Target, the DUF4351 domain-containing protein from Oceanospirillales (possibly one domain of it): MAGLAERLRTEGIQQGMQQGMQQGMQQGMQQGMQQGMQQGRQHEAQNMLRKLLMLKFGELPSWADTQIEAASIEQLENWMEGILSANTLEALIEPIQ

Starting design, an 88-residue minibinder: MTVDEVFEAFAEEIEELVEETAELVEKSDLSPEEKVAILYGRGQILLDIFGSFYNKLKDVISERERLAYESRKAVVEKIIERYAERLR

The site lay on the target's helices, across residues 40–56 and 74–84. It combined a nonpolar patch (Met48, Leu52, Leu55, Met80, Leu84) with charged side chains (Arg41, Glu44, Lys51, Glu77, Glu81). The starting binder met it mainly with its first two helices, and also reached the target's N-terminal region. All structures and binding effects described here were predicted by a model, and none was measured. Each round was made from, and compared with, the best design up to that point, called the parent.

Round 1 combined Ile14→Val, Glu20→Leu and Lys27→Glu on the binder's first helix. Ile14 had rested against target Met48, Glu20 had grazed target Arg7, and Lys27 had no stable partner. The variant ranked far worse, and the model could not place it reliably. Shortening Ile14 may have loosened the packing on Met48, but the two charge changes could also have been responsible.

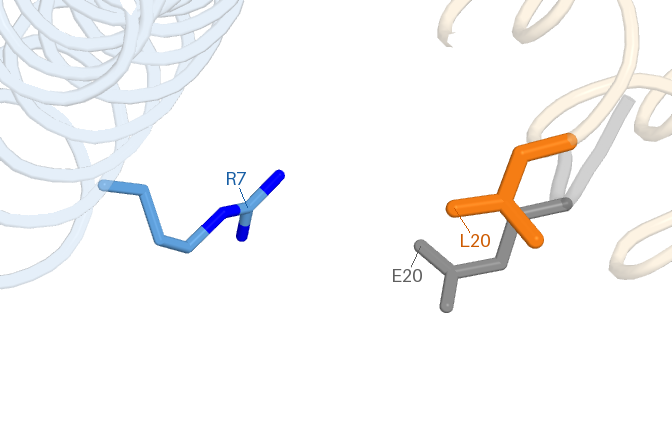
Glu20→Leu near target Arg7, with the old side chain in gray, the new one in orange and target residues in blue. Only one of the repeated predictions is pictured each time, with dashes for its possible hydrogen bonds; the text goes by what most predictions agree on, which may be fewer bonds.

Round 2 introduced Phe10→Glu, Ile14→Met and Lys35→Met. Phe10 had sat among target Met48, Leu52 and Met80, with Ile14 also on Met48 and Lys35 making no lasting contact. By the model, this design was far less likely to bind, and no dependable complex emerged. Burying a carboxylate among nonpolar side chains is costly, which made Phe10→Glu the main suspect, though it was not tested alone.

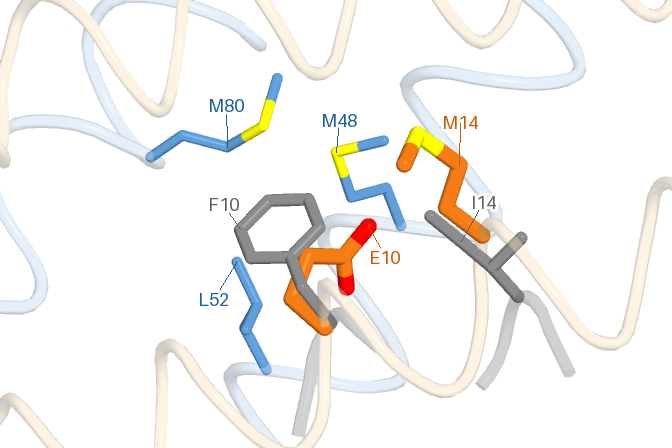
Phe10→Glu and Ile14→Met with target Met48, Leu52 and Met80.

In round 3 the mutations were Ala9→Gln, Leu24→Met and Ile38→Val. Leu24 had packed against target Leu4 and Leu8. Ala9 had only brushed the target's Lys51, Leu52 and Leu55, and Ile38 its Leu8, Glu11, Gly12 and Gln15. Predicted affinity fell sharply, and the binder's position became uncertain. The modest contacts of the old residues did not explain so large a drop.

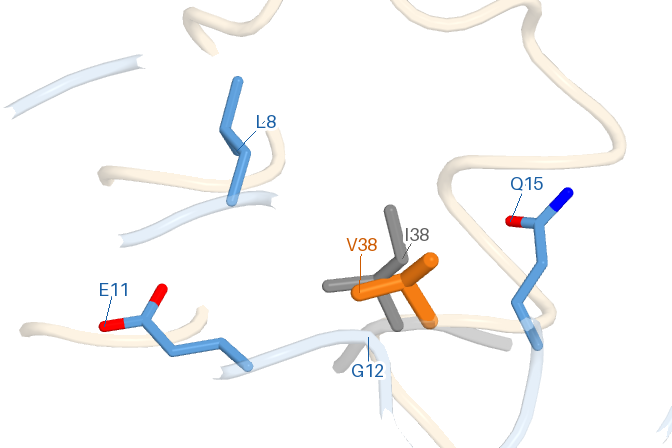
Ile38→Val, laid onto the parent's pose, with target Leu8, Glu11, Gly12 and Gln15.

Round 4 tried Ile14→Met, Glu20→Ser and Glu34→Phe, at positions that had touched target Met48, Arg7 (lightly) and Gln15, respectively. It ranked worse than the parent. In a shifted pose, binder Met14 hardly reached target Met48, while Ser20 and Phe34 found no regular partner. Flexible methionine may have packed less snugly than branched isoleucine, although contact was reduced at all three positions.

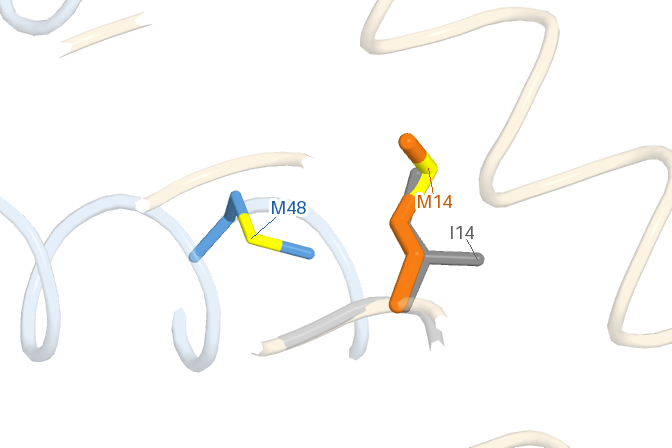
Ile14→Met with target Met48, the parent laid onto the new pose.

Round 5 brought together Tyr40→Val, Asp48→Met and Leu57→Val on the second helix. Tyr40 had no consistent target contact, Asp48 had skimmed target Arg41, and Leu57 had lain against target Leu84. The model rated binding far less likely. Val57 still reached Leu84, Met48 of the binder grazed target Met37 and Arg41, and Val40 stayed off the interface.

The binder had moved, however, gaining contacts with the target's Met21, Met37 and Gly40. Its Met1, Val6 and Ile49 lost their hold on target Lys56, Leu52 and Met80, respectively. The new contacts were probably a poor trade for that packing.

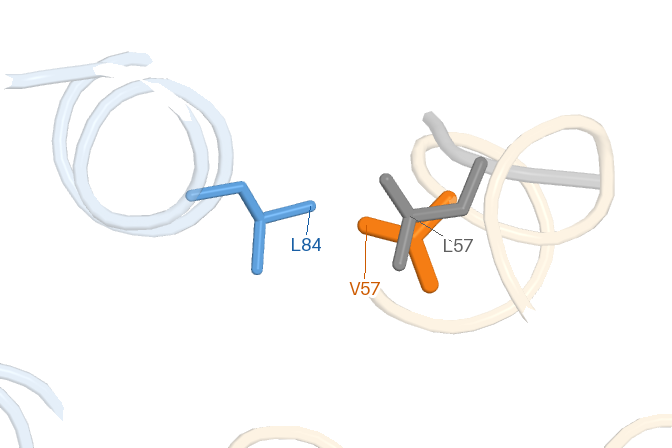
Leu57→Val with target Leu84, the parent laid onto the new pose.

Round 6 made a single mutation, Lys56→Arg. The binder's lysine had packed against target Glu77 and Glu81, with a salt bridge to Glu81 and a hydrogen bond to target Asn78. Predicted affinity rose, and this design became the parent. Arg56 kept the hydrogen bond and formed salt bridges with both glutamates, probably because its broad guanidinium group could serve several partners at once. As the pose adjusted, binder Ser52 gained a hydrogen bond to target Glu77, and binder Leu57 came against target Glu81.

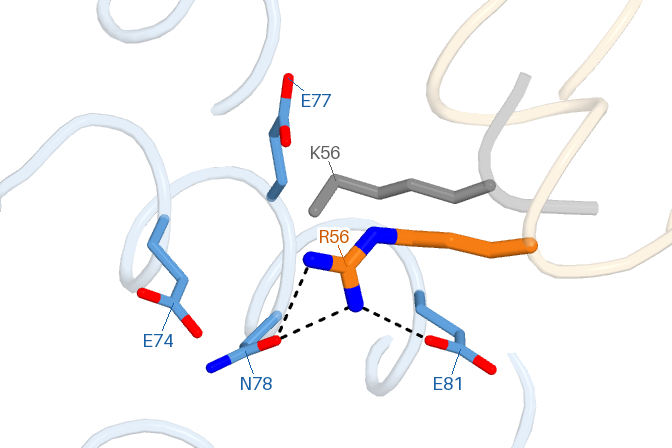
Lys56→Arg with target Glu74, Glu77, Asn78 and Glu81.

Round 7 tested Glu13→Asp. Glu13 had packed against target Met48 and Lys51 and formed a salt bridge with the lysine. The mutant ranked worse. Asp13 preserved the contacts with Lys51 but, in a shifted pose, no longer reached Met48. Since the charge was unchanged, glutamate's extra methylene had probably been supplying useful packing.

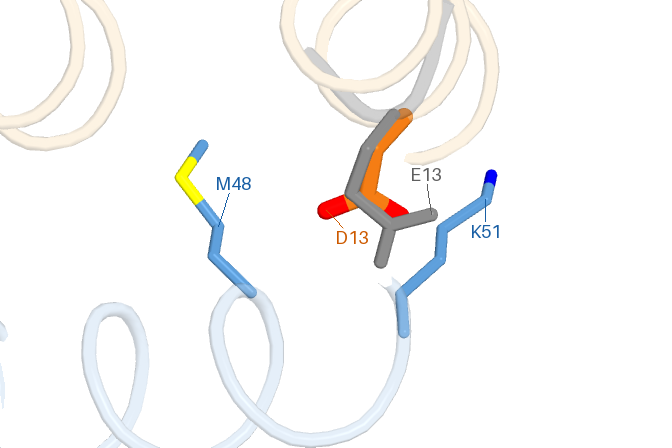
Glu13→Asp with target Met48 and Lys51.

Round 8 comprised Phe10→Tyr, Ile45→Ser and Arg56→Lys. Phe10 had occupied the target's nonpolar patch, Ile45 had leaned on target Arg41 and Glu44, and Arg56 had bridged target Glu77 and Glu81 while bonding to Asn78. The result ranked far below the parent, with no trustworthy pose. Going back to lysine undid the gain of round 6, but the starting design had docked with that lysine. Hydroxyl groups at two formerly nonpolar positions therefore probably added to the loss.

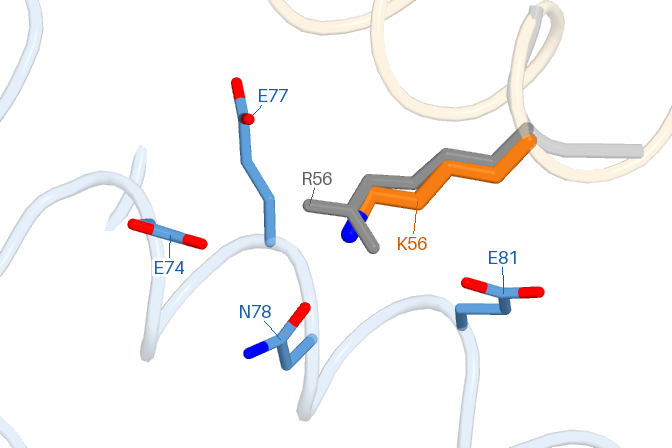
Arg56→Lys, laid onto the parent's pose, with target Glu74, Glu77, Asn78 and Glu81.

Round 9 carried Phe10→Asp, Ile45→Lys and Asp48→Tyr. Phe10 had contacted target Met48, Leu52 and Met80, Ile45 target Arg41 and Glu44, and Asp48 just the edge of Arg41. Predicted affinity dropped steeply, and the model settled on no convincing arrangement. Aspartate was presumably ill suited to the nonpolar patch, and Lys45 may have been repelled by target Arg41. As in rounds 2 and 8, a more polar residue at position 10 accompanied a large loss without being isolated.

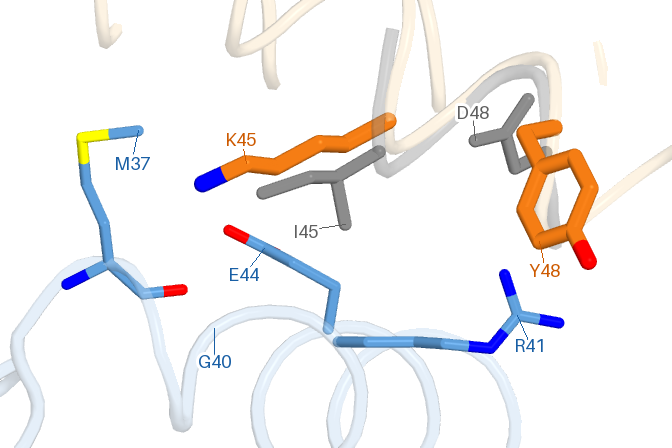
Ile45→Lys and Asp48→Tyr, laid onto the parent's pose, with target Met37, Gly40, Arg41 and Glu44.

In round 10, Ile49→Phe changed a residue that had nestled among target Arg41, Glu44, Ala45 and Met80. This mutant was far less likely to bind, according to the model. Phe49 kept target Ala45 and Met80 but exchanged Arg41 and Glu44 for Met48 and Glu77. The binder shifted, its Phe10 leaving target Leu52 and its Ile45 leaving target Glu44. The ring seemed too bulky for the space, disturbing the packing around it.

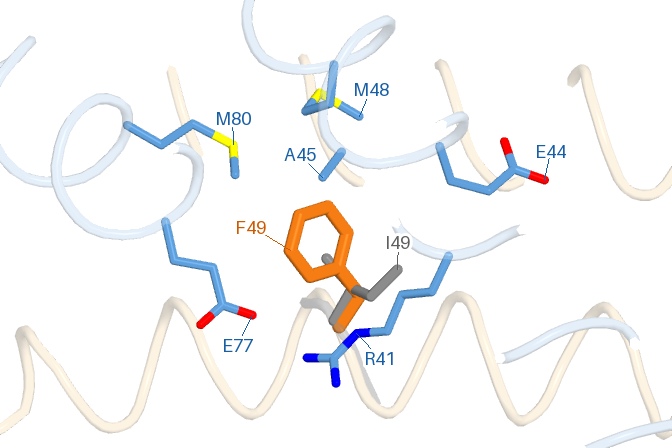
Ile49→Phe with target Arg41, Glu44, Ala45, Met48, Glu77 and Met80, the parent laid onto the new pose.

Round 11 examined Ser52→Arg, where the serine had been hydrogen-bonded to target Glu77. The ranking was about the same, and the parent was kept. Arg52 packed against Glu77 and formed a salt bridge with it, but also came near the like charge of target Arg41. With the pose altered, binder Asp48 gained a salt bridge to Arg41, while binder Ile49 lost contact with that arginine and binder Glu16 lost a salt bridge to target Lys51. The gains and losses apparently cancelled.

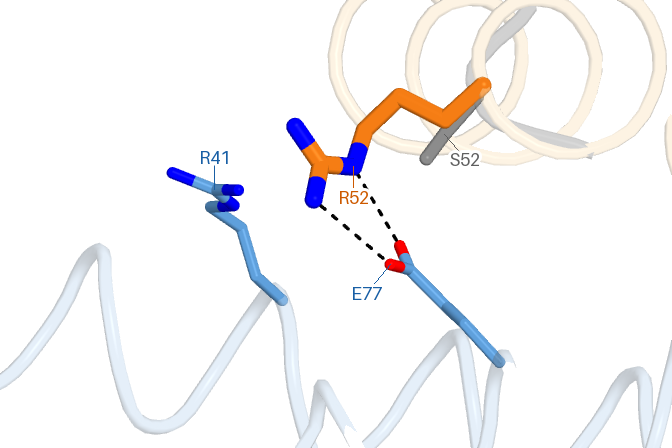
Ser52→Arg with target Arg41 and Glu77.

Round 12 was Arg42→Tyr, at a position that had formed a salt bridge with target Glu44. Predicted affinity fell a long way. Tyr42 packed against Glu44 and hydrogen-bonded to it, but the binder moved, separating its Ile45 from target Glu44 and its Ile49 from target Met80. A neutral hydrogen bond was probably a weak substitute for the charge pair that had steadied this helix.

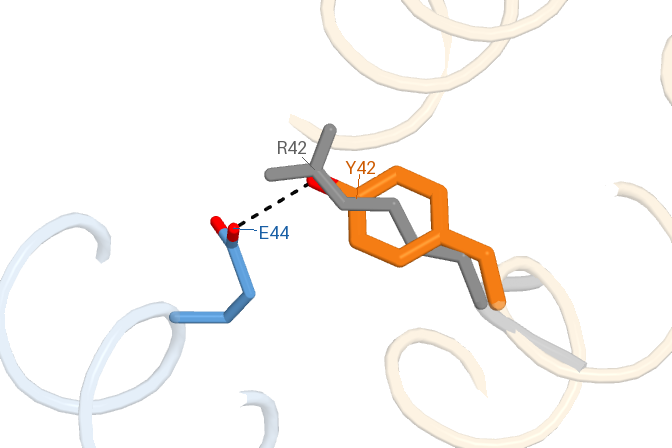
Arg42→Tyr with target Glu44, the parent laid onto the new pose.

Round 13 joined Ile49→Val, Ser52→Arg and Val60→Arg. Ile49 had touched target Arg41, Glu44, Ala45 and Met80, Ser52 had bonded to target Glu77, and Val60, in a loop, had no steady partner. The design ranked better and became the parent, carrying all three mutations forward along with Arg56.

Val49 gave up target Met80 but kept its other contacts. Arg52 formed a salt bridge with target Glu77 and packed against target Arg41 despite their shared charge, and Arg60 paired with target Glu81. In the new pose, binder Ile14 packed on target Met48, and binder Asp48 formed a salt bridge with Arg41, which binder Ile45 no longer touched. Because Ser52→Arg alone had made little difference, the gain probably needed the added charge at 60, the smaller residue at 49, or both.

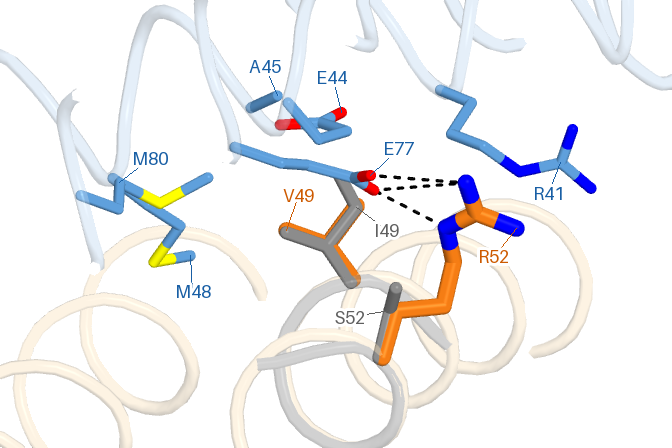
Ile49→Val and Ser52→Arg with target Arg41, Glu44, Ala45, Met48, Glu77 and Met80, the previous parent laid onto the new pose.

Round 14 applied Ala9→Pro, Ile14→His and Glu20→Asp. Ala9 had lightly touched target Lys51, Leu52 and Leu55, Ile14 had packed against target Met48, and Glu20 had no persistent contact. By the model, binding became far less likely. Pro9 only grazed Leu55, His14 hydrogen-bonded to target Glu44 instead of covering Met48, and Asp20 remained unpaired.

The pose changed, bringing binder Ile45 and Asp48 against target Arg41. Binder Val6, Phe10 and Glu16 parted from target Leu84, Met80 and Lys51, respectively. Proline may have distorted the first helix, and histidine removed nonpolar packing, but their effects could not be separated.

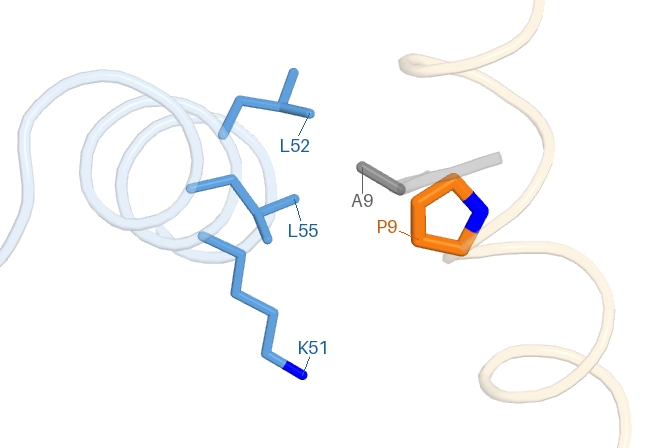
Ala9→Pro with target Lys51, Leu52 and Leu55.

Round 15 made Arg66→Lys on the binder's third helix, where the arginine had no regular target contact. Predicted affinity was essentially unchanged, and the parent stayed. Lys66 also lay off the interface, which probably explained the lack of effect.

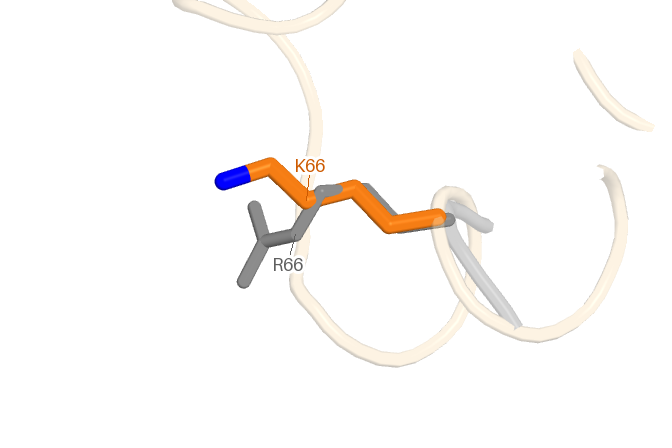
Arg66→Lys, with no target residue close enough to be drawn.

Round 16 tested Val75→Ala, at another third-helix position without a stable target partner. It ranked about level with the parent and was not adopted. Ala75 made no lasting contact either, and the modelled interface seemed indifferent to the smaller side chain.

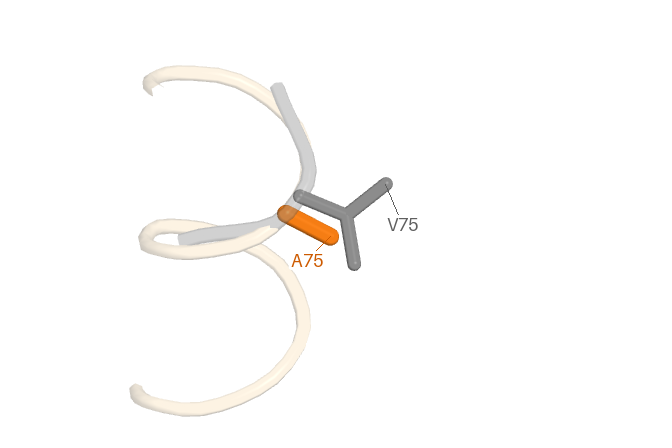
Val75→Ala, with no target residue near enough to be shown.

The best design overall came from round 13 and carried Ile49→Val, Ser52→Arg, Lys56→Arg and Val60→Arg. It ranked far better than the starting design, and its interface was predicted with confidence.

Final design: MTVDEVFEAFAEEIEELVEETAELVEKSDLSPEEKVAILYGRGQILLDVFGRFYNRLKDRISERERLAYESRKAVVEKIIERYAERLR

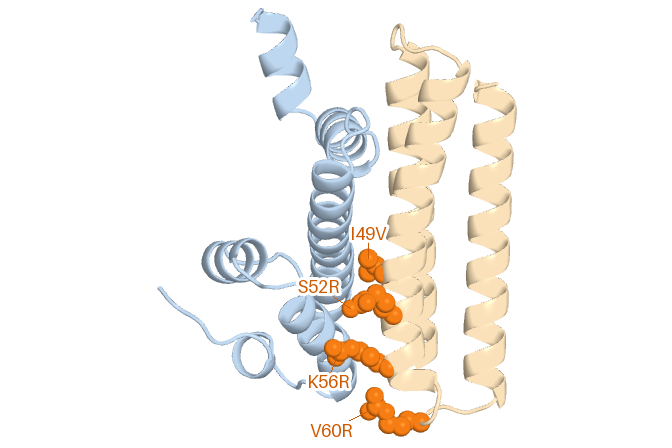
The final complex, with the target in pale blue, the binder in pale orange and side chains that differ from the start as orange spheres.

The predictions favored a binder that covered the target's nonpolar patch and matched the charges around it. Binder Phe10 sat on target Met48, Leu52 and Met80, supported by nonpolar Met1, Val3, Val6, Ile14, Phe53 and Leu57. Binder position 49 suited a compact aliphatic residue, valine or isoleucine. Arginines at binder positions 52, 56 and 60 met the target's Glu77 and Glu81, with the clearest evidence at 56, and binder Arg42 paired with target Glu44. Acidic binder residues faced the target's positive charges: Asp48 at Arg41, and Glu13 and Glu16 at Lys51, with Glu13 long enough to reach target Met48 too.

On single mutations, the model disfavored an aromatic ring at binder position 49, tyrosine in place of Arg42, and shortening Glu13. Combined mutations also argued, less directly, against polar residues at 10 and 45, replacing Ile14, and proline in the first helix. The two changes tried on the third helix, away from the target, made little predicted difference.